# Side-chain swaps in a nanobody against an Arcanobacterium YlxR family protein

Target, a YlxR family protein from Arcanobacterium: MCSSQCAPTREPVRTCVGCREKSTQRALIRLKLVAGQVMADNEGAIPGRGAWIHPVSSCYDIAQKRHAFARAFKTQSADTRAYAHWLNERGSQASTSHEGG

Starting nanobody, numbered sequentially along the chain: QVQLQESGGGLVQAGGSLRLSCAVSGISFPPNMMYWYRQAPGKQRELVAIISKKGKANYADSAKGRFTISRDNTKNTVYLQMDNLKPEDTAVYYCNALQGEWTYWGQGTQVTVSS

A model of the two together, with the target as the first chain:
Amino acid sequence: MCSSQCAPTREPVRTCVGCREKSTQRALIRLKLVAGQVMADNEGAIPGRGAWIHPVSSCYDIAQKRHAFARAFKTQSADTRAYAHWLNERGSQASTSHEGG
Amino acid sequence: QVQLQESGGGLVQAGGSLRLSCAVSGISFPPNMMYWYRQAPGKQRELVAIISKKGKANYADSAKGRFTISRDNTKNTVYLQMDNLKPEDTAVYYCNALQGEWTYWGQGTQVTVSS
């Protein structure tokens, strides 16, 4: 519970390359292109606006359908399998509690 | 003074359903984006569902097909209908709103799914 009233927080706002909505940077992940592969940029210290996406499968699917990854990095093609794997690993770890460990 | 108040959490058996609500007060127009996050003990807070002012919804894989986010802009309320609940859905669920460059959080509501 907030002490009196939660002070609103000013947060950077970016556009998701998937759904094209403006969203908080907190709700998004920055993408980078490494050797033709799209990857999540977890280190996050790169200046500028970058390419950003909600780390959810629906925004990934939209971005794939619209070729938004290649467009964001100004390339003819971009391999998204590394990012897709990272995204799936996030969901998989969140659901592992039922196995007792 | 903008406030978000979650409700509808509780204890439910696996396979059951819950509907969470998040009422937004102190604002004269609907937020641009509304979010549901969740946080299980010892885990990082994760995004579950997103809904825009126009009602476009997006879901994390763990929620897709089982959860439905919706909003009623006349009541400034967002909902999360959770069906076919599993023990791994056990977490504190947080409502979050974006208006302009300002964000607001609720206090959270506990959802516990027993086997």
């Amino acid at each position: 519970m907030c002490s009196s009233q939660c002070a609103p927080t000013r947060e950077p706002v970016r556009t998701c390359v998937g759904c094209r909505e403006k969203s908080t940077q907190r709700a998004l992940i920055r993408l980078k292109l490494v050797a033709g592969q799209v990857m999540a940029d977890n280190e996050g210290a790169i200046p500028g606006r970058g390419a950003w996406i909600h780390p959810v499968s629906s925004c990934y699917d939209i971005a794939q359908k619209r070729h938004a990854f290649a467009r964001a990095f100004k390339t003819q093609s971009a391999d998204t399998r590394a990012y897709a794997h990272w995204l799936n690993e996030r969901g998989s770890q969140a659901s592992t509690s039922h196995e007792g460990g | 003074q903008v406030q978000l108040q979650e409700s509808g959490g509780g204890l439910v058996q696996a396979g059951g359903s819950l509907r969470l609500s998040c009422a937004v007060s102190g604002i004269s127009f609907p937020p641009n984006m509304m979010y549901w996050y969740r946080q299980a003990p010892g885990k990082q807070r994760e995004l579950v569902a997103i809904i825009s002012k126009k009602g476009k919804a997006n879901y994390a894989d763990s929620a897709k097909g089982r959860f439905t986010i919706s909003r009623d802009n006349t009541k400034n309320t967002v909902y999360l209908q959770m069906d076919n609940l599993k023990p791994e859905d056990t977490a504190v669920y947080y409502c979050n709103a974006l208006q302009g460059e300002w964000t607001y959080w609720g206090q959270g509501t506990q959802v516990t799914v027993s086997s």

All structures and binding outcomes described here were computed, not measured in experiments.

## 1. E101L

In the binder's CDR3, E101 formed a backbone-to-backbone hydrogen bond with target E11. The swap to leucine was disfavored by the calculation, and the variant could not be placed reliably. Leucine can make the same backbone bond, so its hydrophobic side chain may have been a poor match for the charged surroundings.

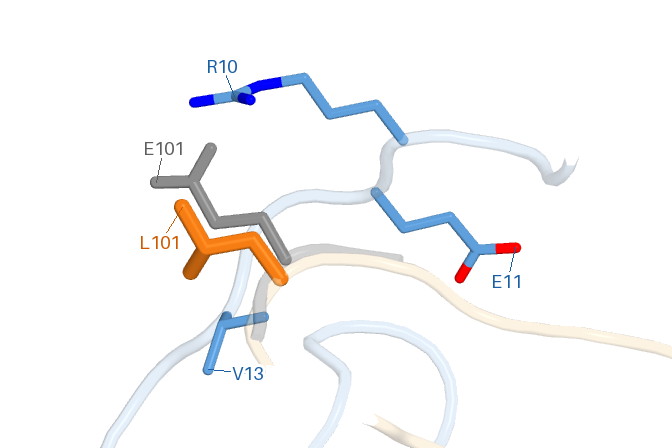
E101L near target R10, E11 and V13, with the old side chain gray, the new one orange and target residues blue. In every panel, a dashed line is a polar contact in that particular model; some don't hold up in repeat predictions, and the text doesn't count them.

## 2. I50Y

Binder I50, in CDR2, rested against target H54. With tyrosine there, computed binding went down sharply and no dependable complex emerged. One possible cause was a polar hydroxyl pushed into a snug contact without a partner.

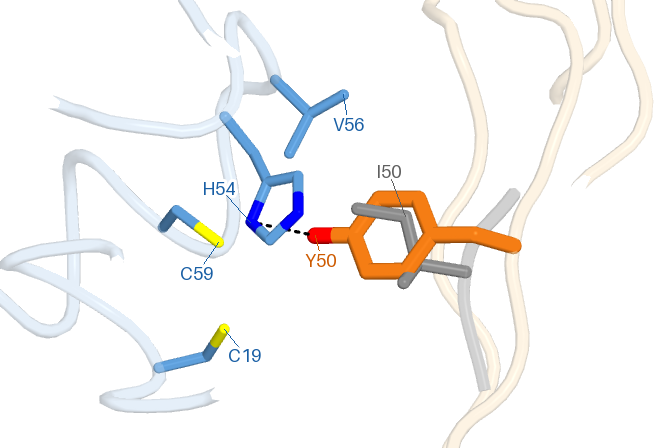
I50Y beside target C19, H54, V56 and C59.

## 3. Y59W and T103P

The backbone of CDR2 residue Y59 hydrogen-bonded to target S58. T103, in CDR3, paired with the backbone of target T9, hydrogen-bonded to E11 and lay against E11 and T24. The predicted effect of the two swaps was strongly negative, leaving the binding position uncertain. Proline lacks both a backbone NH and a hydroxyl, which could have broken the bonds at 103, although neither swap was isolated.

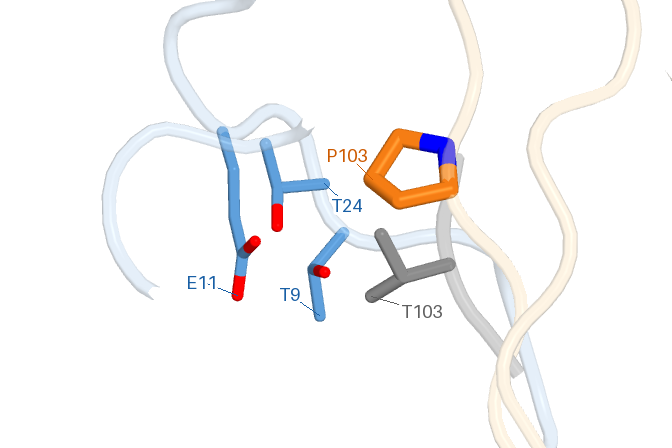
T103P with target T9, E11 and T24.

## 4. G100S and T103G

Both swaps fell in CDR3, where G100 only grazed target V13 and T103 bonded to target T9 and E11. The calculation strongly disfavored the pair and gave no trustworthy arrangement. Losing the threonine side chain may have loosened the loop, or serine may have strained a turn suited to glycine.

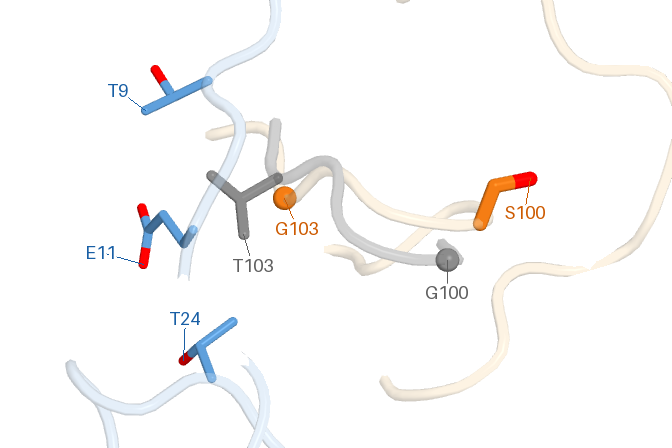
T103G and G100S laid onto the parent's pose, with target T9, E11 and T24.

## 5. E101N

This variant put asparagine in place of binder E101, the backbone partner of target E11. Computed binding was essentially unchanged, and the parent was retained. N101 kept the backbone bond and added a contact with target V13. Together with the leucine result, this suggested that polarity mattered more here than negative charge.

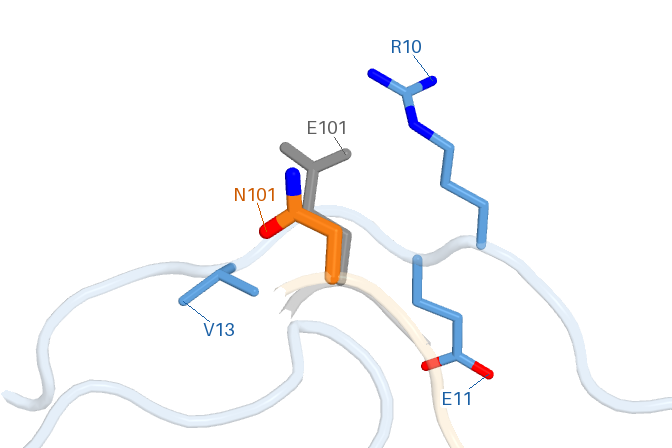
E101N near target R10, E11 and V13.

## 6. Y35W and N58K

Y35, in CDR1, hydrogen-bonded to target S23 and the T24 backbone while touching A27. N58, in CDR2, hydrogen-bonded to target S58 and contacted S58 and C59. Together the swaps had a large negative predicted effect, with no credible binding geometry. Tryptophan's extra bulk and missing hydroxyl were plausible causes, but lysine's share could not be separated.

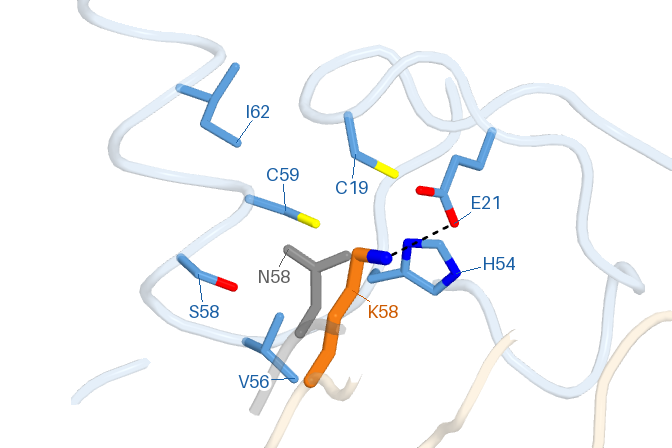
N58K among target C19, E21, H54, V56, S58, C59 and I62.

## 7. Y35E

Binder Y35, which reached target S23, T24 and A27, was exchanged for glutamate. Computed binding fell steeply, and the model did not settle on a complex. Glutamate can accept hydrogen bonds, but it probably could not replace the ring's packing or the hydroxyl's role as a donor.

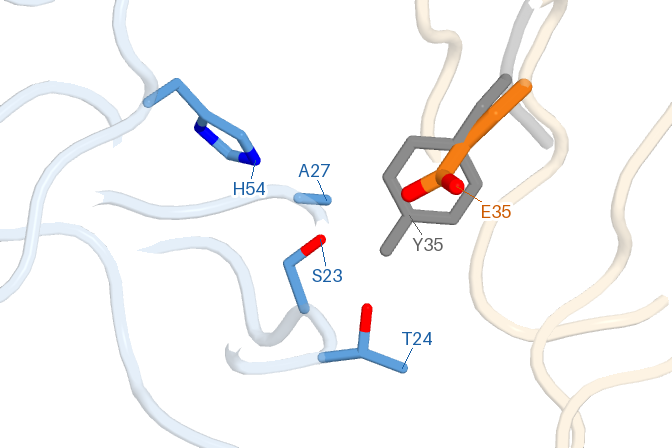
Y35E with target S23, T24, A27 and H54.

## 8. Y59P and L98E

Binder Y59 offered a backbone hydrogen bond to target S58, and L98, in CDR3, sat against target S23 and T24. The combined predicted effect was neutral, so neither swap was carried forward.

P59 only brushed target V56. E98 remained against target T24, hydrogen-bonded to its side chain and backbone, and formed a salt bridge with R26, while binder E101 gained contact with target R10. However, binder Y35 lost its bond to the T24 backbone, and T103 lost hydrogen bonds to the T9 backbone and E11. The gains and losses may have cancelled.

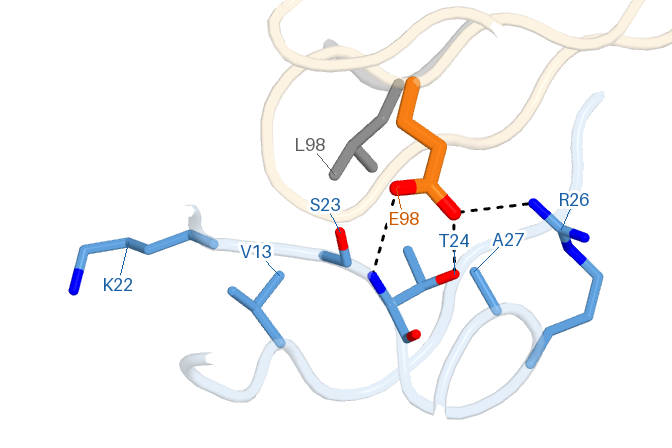
L98E among target V13, K22, S23, T24, R26 and A27.

## 9. E101N and Y104E

In CDR3, E101 paired with the backbone of target E11, and Y104 leaned on target P8. This variant was heavily disfavored by the calculation, and its position on the target was unresolved. E101N alone had been neutral, so suspicion fell on Y104E or the combination. A carboxylate is a poor substitute for an aromatic ring against proline.

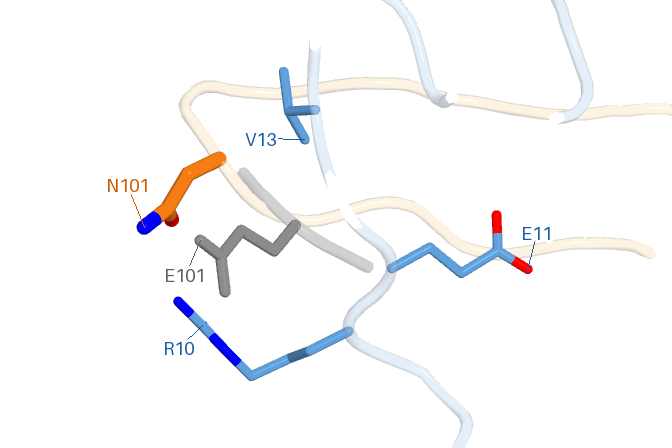
E101N beside target R10, E11 and V13.

## 10. L98G

Changing binder L98 to glycine removed the side chain that covered target S23 and T24. The predicted effect was severely negative, and no convincing complex was obtained. Glycine probably left a gap and made the base of CDR3 more flexible.

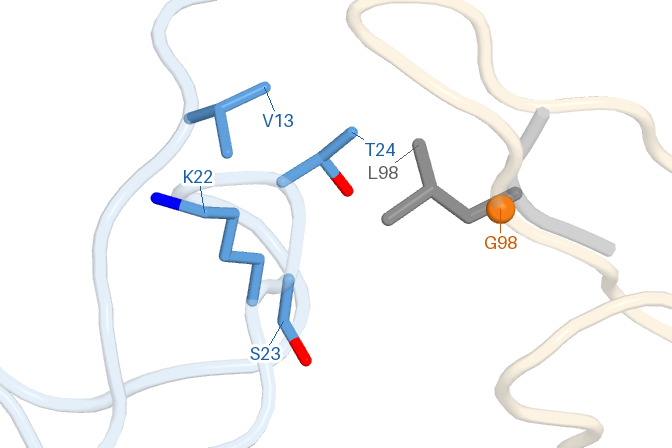
L98G with target V13, K22, S23 and T24.

## 11. Y59R

Arginine replaced binder Y59, whose link to target S58 ran through its backbone. Computed binding went up, and the variant became the parent. R59 made only glancing contact with target V56, S57 and S58, and binder T103 no longer rested on target T24. These contacts did not explain the gain.

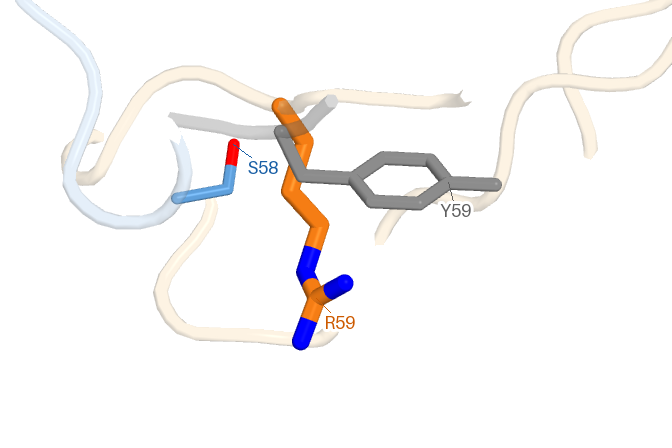
Y59R next to target S58.

## 12. L98D

In the new parent, L98 contacted target V13, S23 and T24. Aspartate at this position lowered computed binding and was not kept.

Like glutamate, D98 bonded to target T24 and formed a salt bridge with R26. Binder E101 gained contact with target R10, and T103 gained contact with T9 and a hydrogen bond to R26. Against this, binder Y35 and T103 lost hydrogen bonds to the target's T24 and T9 backbones, respectively, and Y37 came away from R26. The added polar contacts apparently did not make up for these losses and for leucine's broader packing.

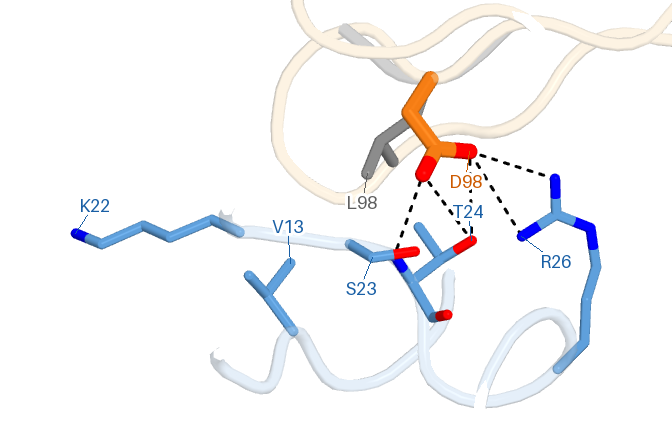
L98D among target V13, K22, S23, T24 and R26.

## 13. N58Q

Binder N58, now touching target V56 and hydrogen-bonding to S58, was lengthened to glutamine. The calculation showed no real preference, and the parent stood. Q58 lay against target S58 and C59 without the hydrogen bond, suggesting that this bond was dispensable.

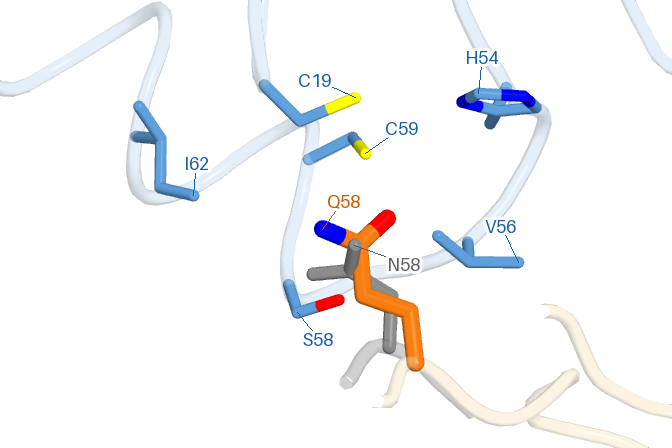
N58Q among target C19, H54, V56, S58, C59 and I62.

## 14. Y35D

Aspartate took the place of binder Y35, which still bonded to target S23 and T24 and touched A27. Computed binding dropped markedly, with no reliable placement. The short, charged side chain probably could neither reach those partners nor fill the ring's space.

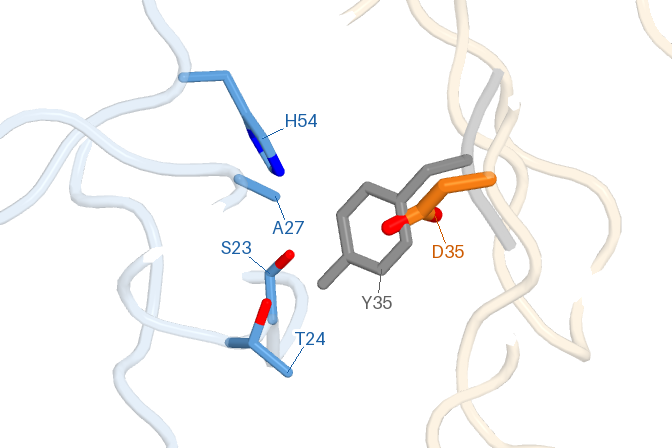
Y35D with target S23, T24, A27 and H54.

## 15. M33K and T103I

M33, in CDR1, lay against target E21, and binder T103 hydrogen-bonded to target T9 and E11. The pair was strongly disfavored by the calculation, and the complex became ill-defined. Any attraction between lysine and E21 was evidently not enough. Isoleucine keeps threonine's branching but lacks its hydroxyl, a possible cause that this double swap could not confirm.

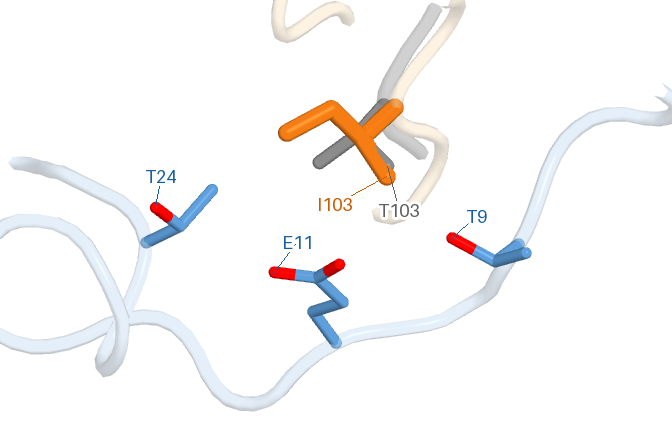
T103I beside target T9, E11 and T24.

## 16. Y35S

Serine offered a hydroxyl on a much shorter side chain than binder Y35, the partner of target S23, T24 and A27. The predicted effect was large and negative, and the binder had no well-supported position. A hydroxyl alone seemed insufficient without the ring to carry it to the target.

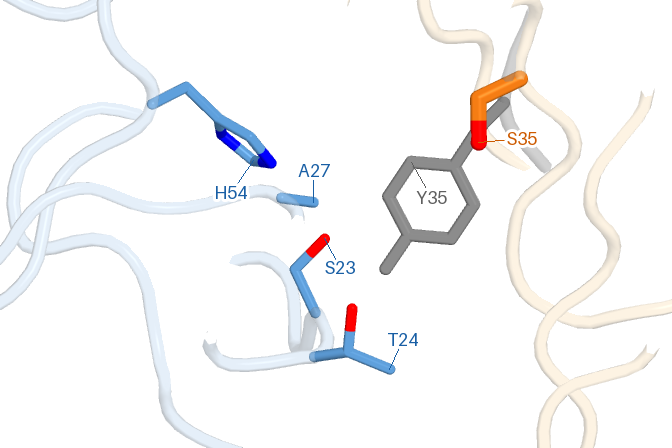
Y35S near target S23, T24, A27 and H54.

## 17. I50F

Binder I50, in contact with target H54, was swapped for phenylalanine. The calculation favored this variant, which became the parent. F50 spanned target H54 and V56, and binder Y35 gained packing against target T24. The larger nonpolar surface probably filled the site better. Since phenylalanine lacks only tyrosine's hydroxyl, that group was the likely problem in I50Y, although the parent then also differed at position 59.

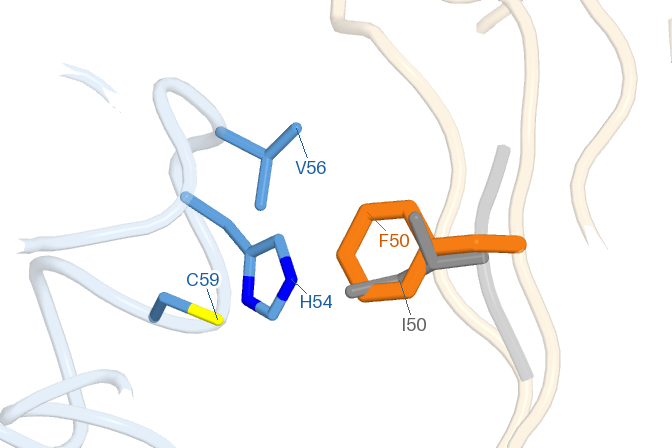
I50F with target H54, V56 and C59.

## 18. N58G and W102Y

Binder N58 hydrogen-bonded to target S58, and W102, in CDR3, covered target P8, T9 and R10. Computed binding rose, and both swaps were kept.

G58 only skimmed target V56 and S58, while Y102 retained contact with P8 and R10. Binder K56 newly hydrogen-bonded to the backbone of target C19 and lay against E21. Glycine may have let CDR2 settle differently, but neither swap could be credited alone.

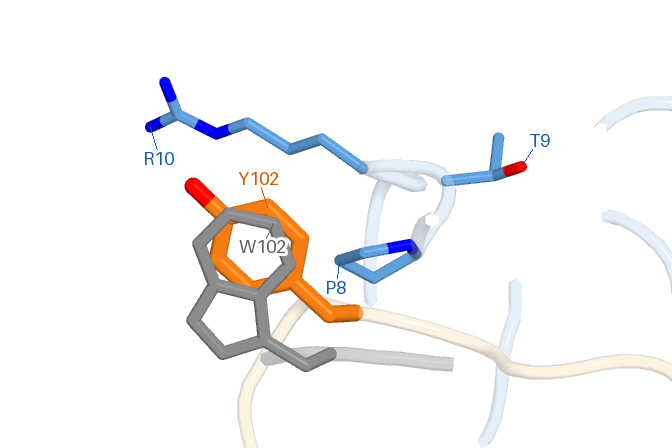
W102Y beside target P8, T9 and R10.

## What the predictions favor against this target

The best design carried I50F, N58G, Y59R and W102Y. Its predicted binding was far better than that of the starting nanobody, and its interface was modelled with confidence.

Final design: QVQLQESGGGLVQAGGSLRLSCAVSGISFPPNMMYWYRQAPGKQRELVAFISKKGKAGRADSAKGRFTISRDNTKNTVYLQMDNLKPEDTAVYYCNALQGEYTYWGQGTQVTVSS

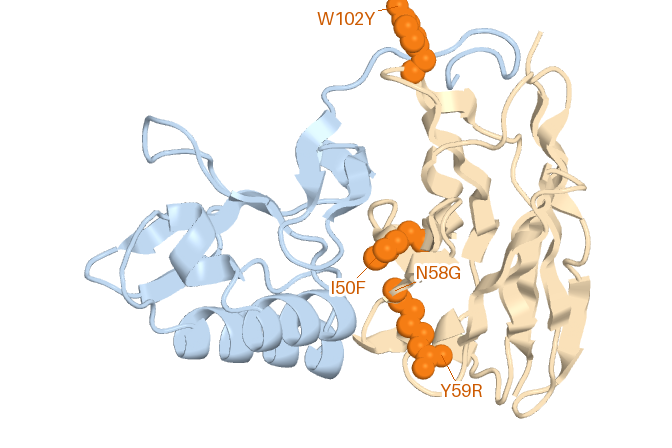
The final complex, with the target pale blue, the binder pale orange and side chains that differ from the start as orange spheres.

The predictions favored keeping binder Y35, whose ring and hydroxyl engaged target S23, T24 and A27, and L98, which covered target V13, S23 and T24. Position 50 was best served by a nonpolar aromatic ring against target H54 and V56.

Along target P8 to E11, the calculation favored a CDR3 that preserved its backbone pairing, with a polar residue at 101, threonine at 103 and aromatic rings at 102 and 104. The evidence for the last three positions came only from double swaps. In the final model, binder E101 also formed a salt bridge with target R10.

Binder positions 58 and 59 were more tolerant, with glycine and arginine in the best design despite little direct contact. Binder M33, S52 and K56 met target E21, Y37 and W105 met R26, and E46 bonded to S95, though none of these was varied alone.

The predictions argued against small or acidic residues at 35, tyrosine at 50, glycine or aspartate at 98, and leucine at 101. Every variant that replaced T103 was also strongly disfavored. A new salt bridge to target R26 brought no computed gain when existing packing and hydrogen bonds were lost along with it.